Client: The target is a tetratricopeptide repeat protein from Streptomycetaceae: MAAVQEAVEIRRALTKTNPDAHLPNLASALHNLSIDLGEMGRREEGLTAVREAVSHYRVLANANPHLFGPALQRSLDVTAWLEGLEP

The starting nanobody, numbered sequentially along its chain, is: EVQLVESGGGLVQAGGSLRLSCAASGRTSSLSAMGWFRQAPGKERTFVARISLRFGNTYYADSVKGRFTISRDNAKNTVYLQMNSLKPEDTAIYYCAARKSGAAVDEFAYWGQGTQVTVSS

Predicted complex (target, then binder):
């Protein structure tokens, strides 16, 4: 868990300085974190993470739908899964 | 209860490849993830790779990134570890492990007996 959270924070910092270069890695790290959180039963934290991932993937998929459309859909699927868990 | 059976270990020359398999049986619907750990002689068991069974997202130790690939076939409850560009330092007993739903990310409750991988120079 700590390594996944650290990866998100590193990529968040890199994205602040160069968003075009690092946004895909940040979105991917948030997606993975959300699944780990959901599998641990931490539904609300997982939803926070995946909703951020979706917001980034919408930007990426708008610019390059062939490359990022599947990733957006996977994050939307995770969102639906977490929303179906008991709070 | 879950049983894990590894296969595919052996002797290979440096630079070679091996594919490990792990078949899970029993109450496999209670599992959230499966993964691989390894233990070199005289050392502690260390994480290699894991995969979420629901979504297929993967995680790797830094020492194997780019060389090893974990994958799954949930229809058969089997995970695989494709090991490419093998080095002598990859020599170890490789253990399959499984995590229950709700457990912490690093809490693996079920373990196989291990399969030996030996990489000669």
């Amino acid at each position: 868990m700590a390594a996944v959270q650290e990866a998100v924070e590193i990529r968040r910092a890199l994205t602040k300085t160069n968003p075009d270069a690092h946004l895909p890695n940040l979105a991917s790290a948030l997606h993975n974190l959300s699944i780990d959180l959901g599998e641990m039963g931490r539904r609300e934290e997982g939803l926070t993470a995946v909703r951020e991932a979706v917001s980034h993937y919408r930007v990426l998929a708008n610019a390059n739908p062939h490359l990022f459309g599947p990733a957006l859909q996977r994050s939307l699927d995770v969102t639906a899964w977490l929303e179906g868990l008991e709070p | 209860e879950v049983q894990l059976v590894e296969s595919g270990g052996g002797l290979v020359q440096a630079g070679g490849s091996l594919r490990l398999s792990c078949a899970a049986s029993g109450r496999t619907s209670s599992l959230s993830a499966m993964g691989w750990f390894r233990q070199a002689p005289g050392k502690e068991r260390t994480f290699v790779a894991r995969i979420s069974l629901r979504f297929g997202n993967t995680y790797y130790a830094d020492s194997v990134k780019g060389r090893f690939t974990i994958s799954r076939d949930n229809a058969k409850n089997t995970v695989y570890l494709q090991m490419n560009s093998l080095k002598p330092e990859d020599t170890a007993i490789y253990y399959c492990a499984a995590r229950k739903s709700g457990a912490a990310v690093d809490e693996f409750a079920y373990w196989g007996q291990g399969t030996q991988v030996t990489v000669s120079s």

Consultant: Every structure and binding outcome here is a computed prediction, with nothing measured.

Client: The first candidate is R54W+G102W. Binder R54 rests against target W81, and binder G102 makes a backbone-to-backbone hydrogen bond with target E39. What does the pair do to binding?

Consultant: It greatly weakens predicted binding, and no reliable pose emerges. Two bulky rings may be hard to accommodate, but neither swap can be blamed alone. The start remains the running best.

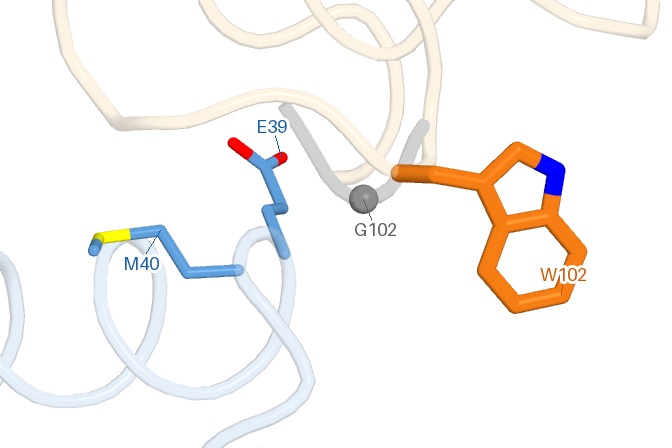
G102W is overlaid on the earlier pose near target E39 and M40, with the old side chain gray, the new one orange and target residues blue. Only one of the repeated predictions is pictured each time, with dashes for its possible hydrogen bonds; the discussion ignores those that don't recur across predictions.

Client: Binder S52, in CDR2, hydrogen-bonds to target E39. With S52G, would the binder hold on more firmly?

Consultant: No, about as firmly as before, by prediction. Glycine makes no lasting target contact, which suggests the serine's bond is dispensable. The running best keeps S52.

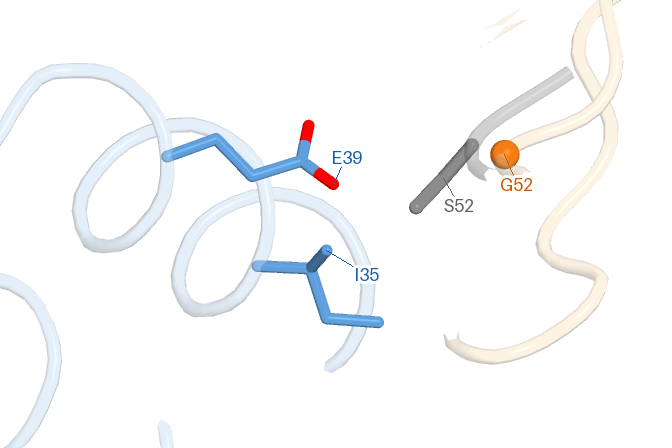
S52G is shown with target I35 and E39.

Client: S52F replaces that same partner of target E39 with an aromatic ring. Briefly: S52F and binding?

Consultant: It severely impairs predicted binding, leaving no trustworthy pose. Since glycine is tolerated, crowding is a likelier cause than the lost hydrogen bond.

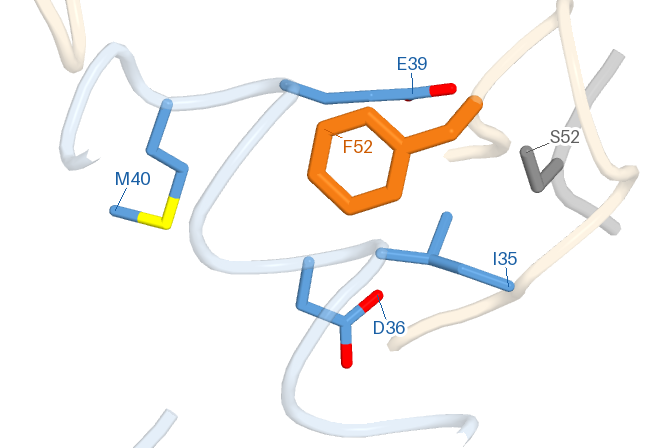
S52F is shown with target I35, D36, E39 and M40.

Client: Binder Y59 lies against target V4, N32 and D36, hydrogen-bonding to D36 and the backbone of N32. Identify the impact of Y59L.

Consultant: Predicted binding strength decreases. Leucine only grazes target V4. It lacks tyrosine's reach and hydroxyl, which probably matter for engaging this polar stretch of helix.

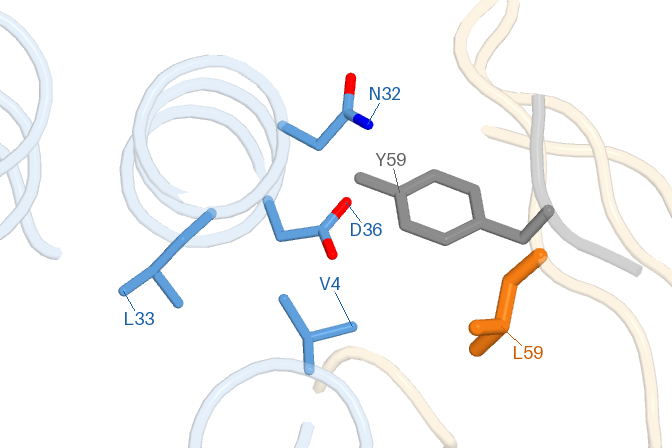
Y59L is shown with target V4, N32, L33 and D36.

Client: Binder R54 leans on target W81, and binder N57 on target I35. What does R54Y+N57T do to binding?

Consultant: It sharply weakens modelled binding, with no dependable pose. A rigid ring and a branched threonine may fit poorly where more flexible side chains sit, though their effects cannot be separated.

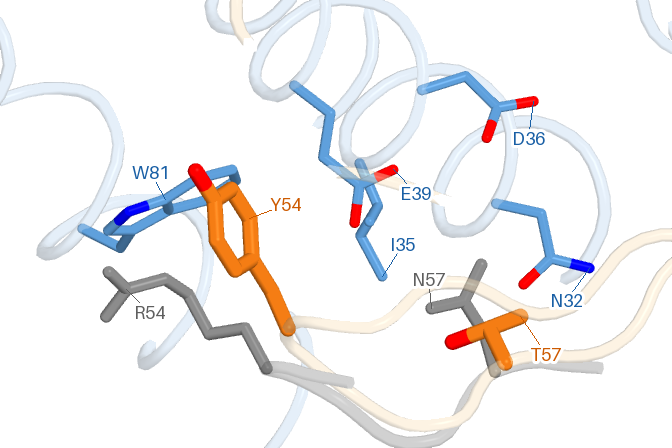
R54Y+N57T is shown with target N32, I35, D36, E39 and W81.

Client: Binder F55, in CDR2, nestles against target I35, V78 and W81. Would F55Y give a firmer hold?

Consultant: No, a far looser one is predicted, and the binder's placement becomes uncertain. The only addition is a hydroxyl, which may be costly to bury against these nonpolar side chains.

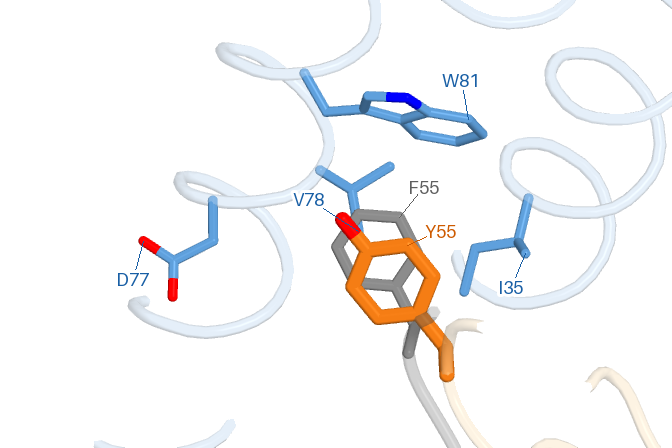
F55Y is shown with target I35, D77, V78 and W81.

Client: Binder T58, also in CDR2, has no persistent contact with the target. Briefly: T58I and binding?

Consultant: It impairs predicted binding. Isoleucine has no persistent contact either, so the contacts do not explain the loss.

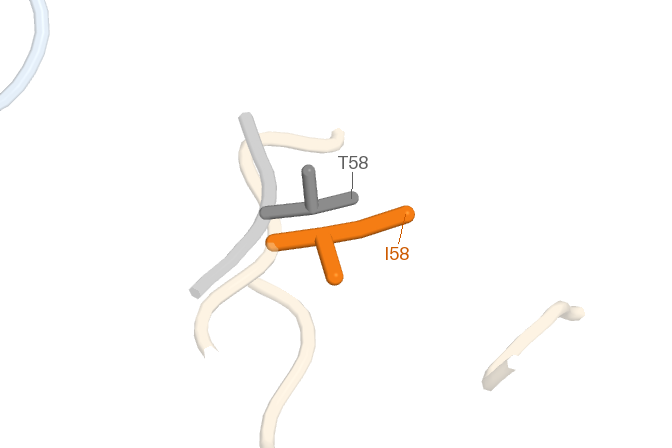
T58I is shown with no target residue close enough to draw.

Client: Back to binder S52 and its hydrogen bond with target E39. Identify the impact of S52Y.

Consultant: Computed binding strength drops steeply, and no convincing pose remains. Tyrosine offers a hydroxyl, but on a ring that, like phenylalanine's, is probably too large here.

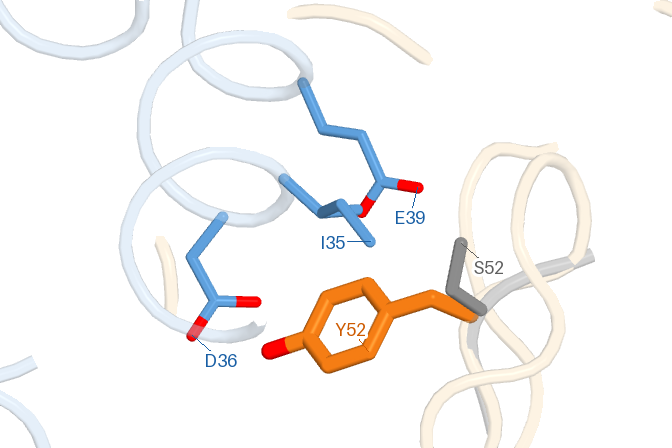
S52Y is overlaid on the earlier pose near target I35, D36 and E39.

Client: F55K puts lysine where the binder's ring meets target I35, V78 and W81. What does it do to binding?

Consultant: It greatly weakens predicted binding, without a reliable pose. Together with the tyrosine result, this suggests the patch resists a polar or charged tip.

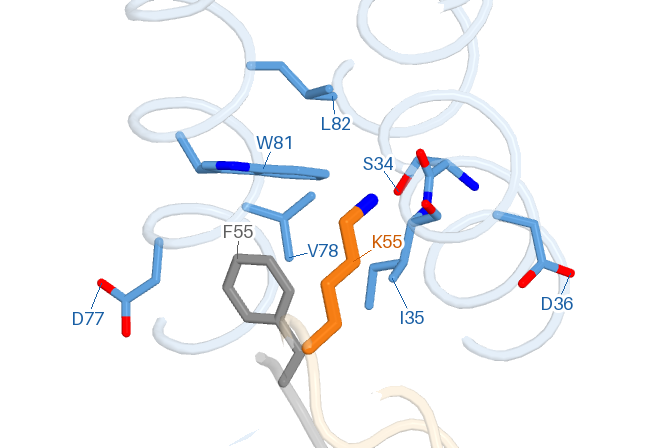
F55K is overlaid on the earlier pose near target residues including I35, D77, V78 and W81.

Client: Binder R54 contacts target W81, while binder A103, in CDR3, just brushes target E39 and M40. Would R54K+A103V hold more firmly?

Consultant: No, less firmly, by prediction. Lysine still lies against W81 and valine still brushes the same pair, so the contacts offer no explanation. The start is still the running best.

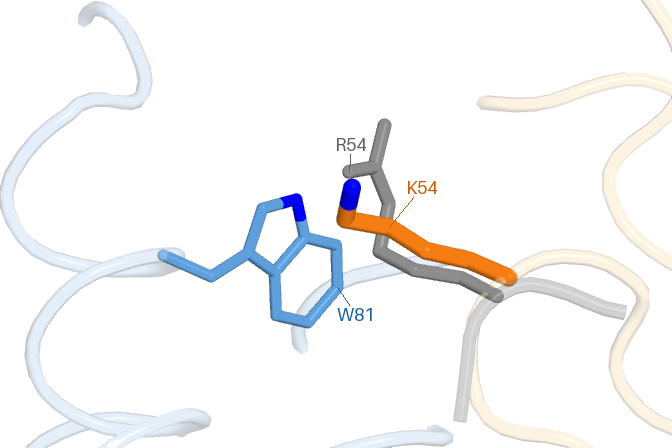
R54K is shown with target W81.

Client: Binder F55 sits against target I35, V78 and W81, and binder V105, in CDR3, against target D36 and M40. Briefly: F55W+V105L and binding?

Consultant: It improves predicted binding, and both swaps enter the running best. W55 keeps the old ring's partners and adds target D77, while L105 meets target M1 and D36. The broader indole may cover the nonpolar patch more fully, and leucine may benefit from its longer reach, but neither can be credited alone.

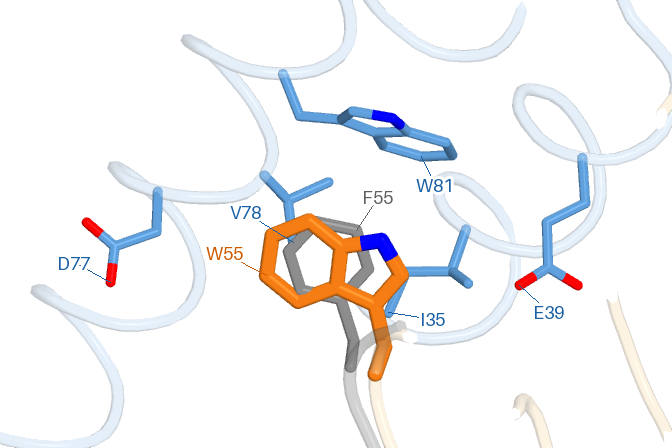
F55W is shown with target I35, E39, D77, V78 and W81.

Client: In that design, binder G102 bonds backbone to backbone with target E39, and binder L105 touches target M1 and D36. Identify the impact of G102R+L105Y.

Consultant: Predicted binding strength falls sharply. R102 keeps the backbone bond, while Y105 lies against target M1 and M40 and loses D36. The ring may fit less well than leucine, though arginine could also contribute.

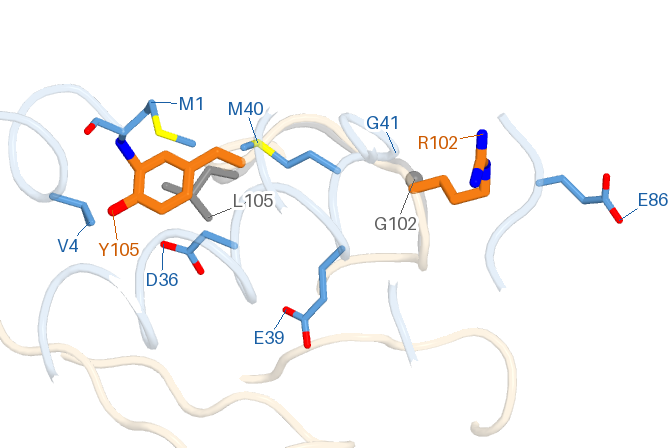
G102R+L105Y is shown with target residues including M1, D36, E39 and M40.

Client: Binder N57 touches target I35, and binder R99, in CDR3, forms a salt bridge with target E39. What does N57S+R99Y do to binding?

Consultant: It severely weakens modelled binding, and the pose is unresolved. Tyrosine cannot replace arginine's positive charge beside the glutamate, a plausible cause, but the shorter serine may also give up packing.

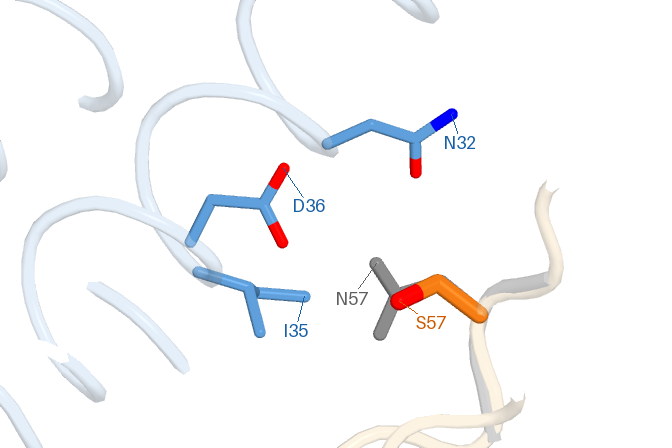
N57S is overlaid on the earlier pose near target N32, I35 and D36.

Client: Binder S52 hydrogen-bonds to target E39, and binder Y59 to target D36 and the backbone of N32. Would S52T+Y59R tighten the hold?

Consultant: No, the predicted hold is much weaker, with no credible pose. Threonine's extra methyl may crowd a tight spot, and arginine may miss tyrosine's bonding geometry despite the nearby acid. Either or both could be responsible.

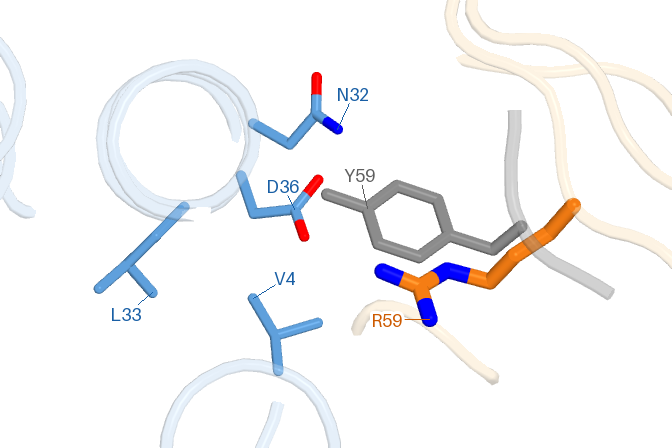
Y59R is shown with target V4, N32, L33 and D36.

Client: Binder S101, in CDR3, makes only glancing contact with target E39. Briefly: S101Y and binding?

Consultant: It improves predicted binding. Y101 now rests against E39, probably because its ring reaches across the glutamate's side chain where serine falls short. This single swap joins W55 and L105 in the running best.

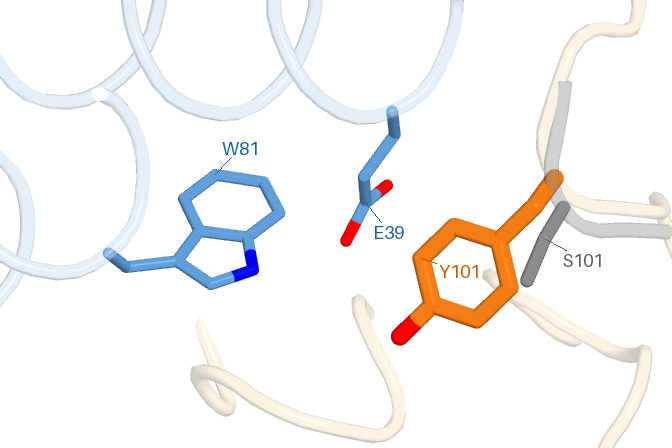
S101Y is shown with target E39 and W81.

Client: Binder G102 still has its backbone bond to target E39. Identify the impact of G102K.

Consultant: Predicted binding strength is essentially unaffected. K102 keeps the bond, which needs no particular side chain. That tolerance hints that L105Y is the costlier half of G102R+L105Y, although lysine is not arginine and the surrounding design differs. The running best keeps G102.

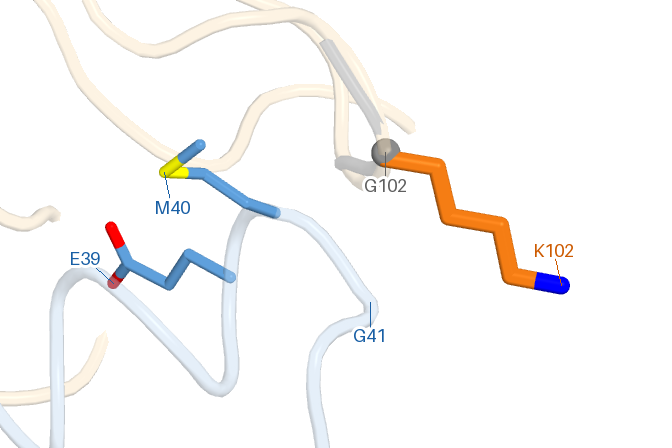
G102K is shown with target E39, M40 and G41.

Client: Binder R54 lies against target W81, and binder W55 against target I35, D77, V78 and W81. What does R54Q+W55Y do to binding?

Consultant: It greatly weakens computed binding, leaving no dependable pose. This echoes F55Y and fits a poorly placed hydroxyl, though losing the arginine may add to the damage.

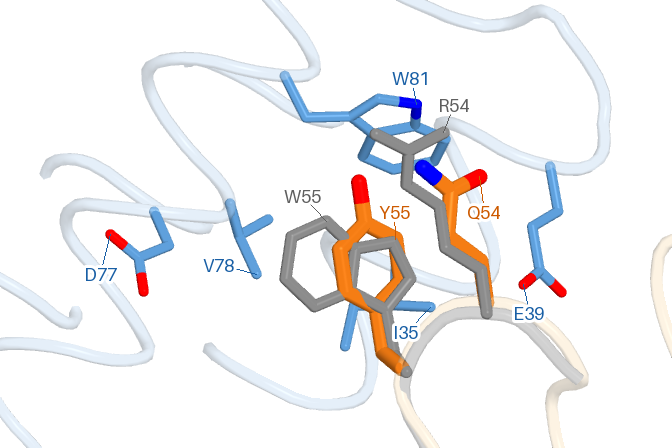
R54Q+W55Y is overlaid on the earlier pose near target I35, E39, D77, V78 and W81.

Client: Binder F108, in CDR3, makes no lasting target contact. With F108Y, would the binder hold on more firmly?

Consultant: No, far less firmly, by prediction, and its placement is uncertain. Target contacts cannot account for this. The phenylalanine might support the loop's shape from within the nanobody, but that is conjecture.

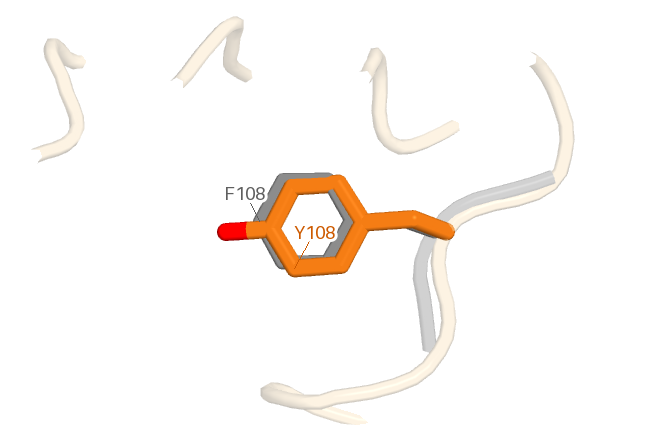
F108Y is overlaid on the earlier pose, with no target residue close enough to draw.

Client: Binder W55 covers target I35, D77, V78 and W81, and binder N57 also meets I35. Briefly: W55V+N57V and binding?

Consultant: It badly impairs predicted binding, and no reliable pose is found. Valine is nonpolar but probably too small to stand in for the indole, and the swap at 57 may carry its own cost.

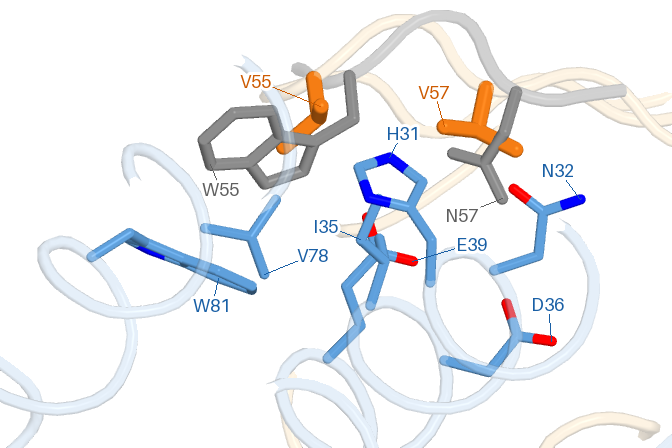
W55V+N57V is shown with target residues including N32, I35, V78 and W81.

Client: Which design is best overall?

Consultant: The one carrying F55W+S101Y+V105L. It is predicted to bind far better than the start, with a confidently modelled interface: EVQLVESGGGLVQAGGSLRLSCAASGRTSSLSAMGWFRQAPGKERTFVARISLRWGNTYYADSVKGRFTISRDNAKNTVYLQMNSLKPEDTAIYYCAARKYGAALDEFAYWGQGTQVTVSS

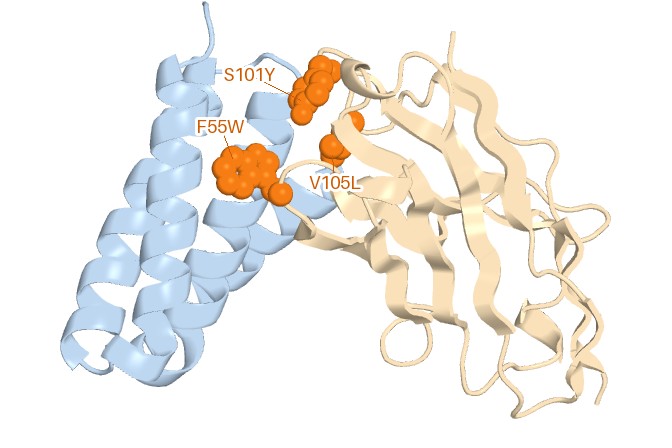
The whole final complex is shown with the target pale blue, the binder pale orange and the side chains that differ from the start as orange spheres.

Client: So what does this target want from a binder?

Consultant: The predictions favor a large, mostly nonpolar aromatic at binder 55, against the helical patch of target I35, V78 and W81. The best design has tryptophan there, gained together with leucine at 105, which ends up against target M1, D36 and M40. Binder R54 and N57 flank the aromatic. Every candidate that changes either fares worse, though always with a second swap.

At the target's acidic residues, the predictions favor positive charge, hydrogen bonds and ring packing. Target D36 takes a salt bridge from binder R50, which no candidate varies, and a hydrogen bond from binder Y59, which also bonds to the backbone of target N32. Target E39 takes a salt bridge from binder R99, packing from S32 and Y101, and a backbone bond from position 102, where glycine and lysine serve about equally. Binder 52 is best kept as small as serine or glycine.

The predictions disfavor rings at binder 52, tyrosine or lysine at 55, and giving up Y59. They also favor keeping binder T58 and F108, where even modest swaps cost predicted binding although neither residue steadily touches the target.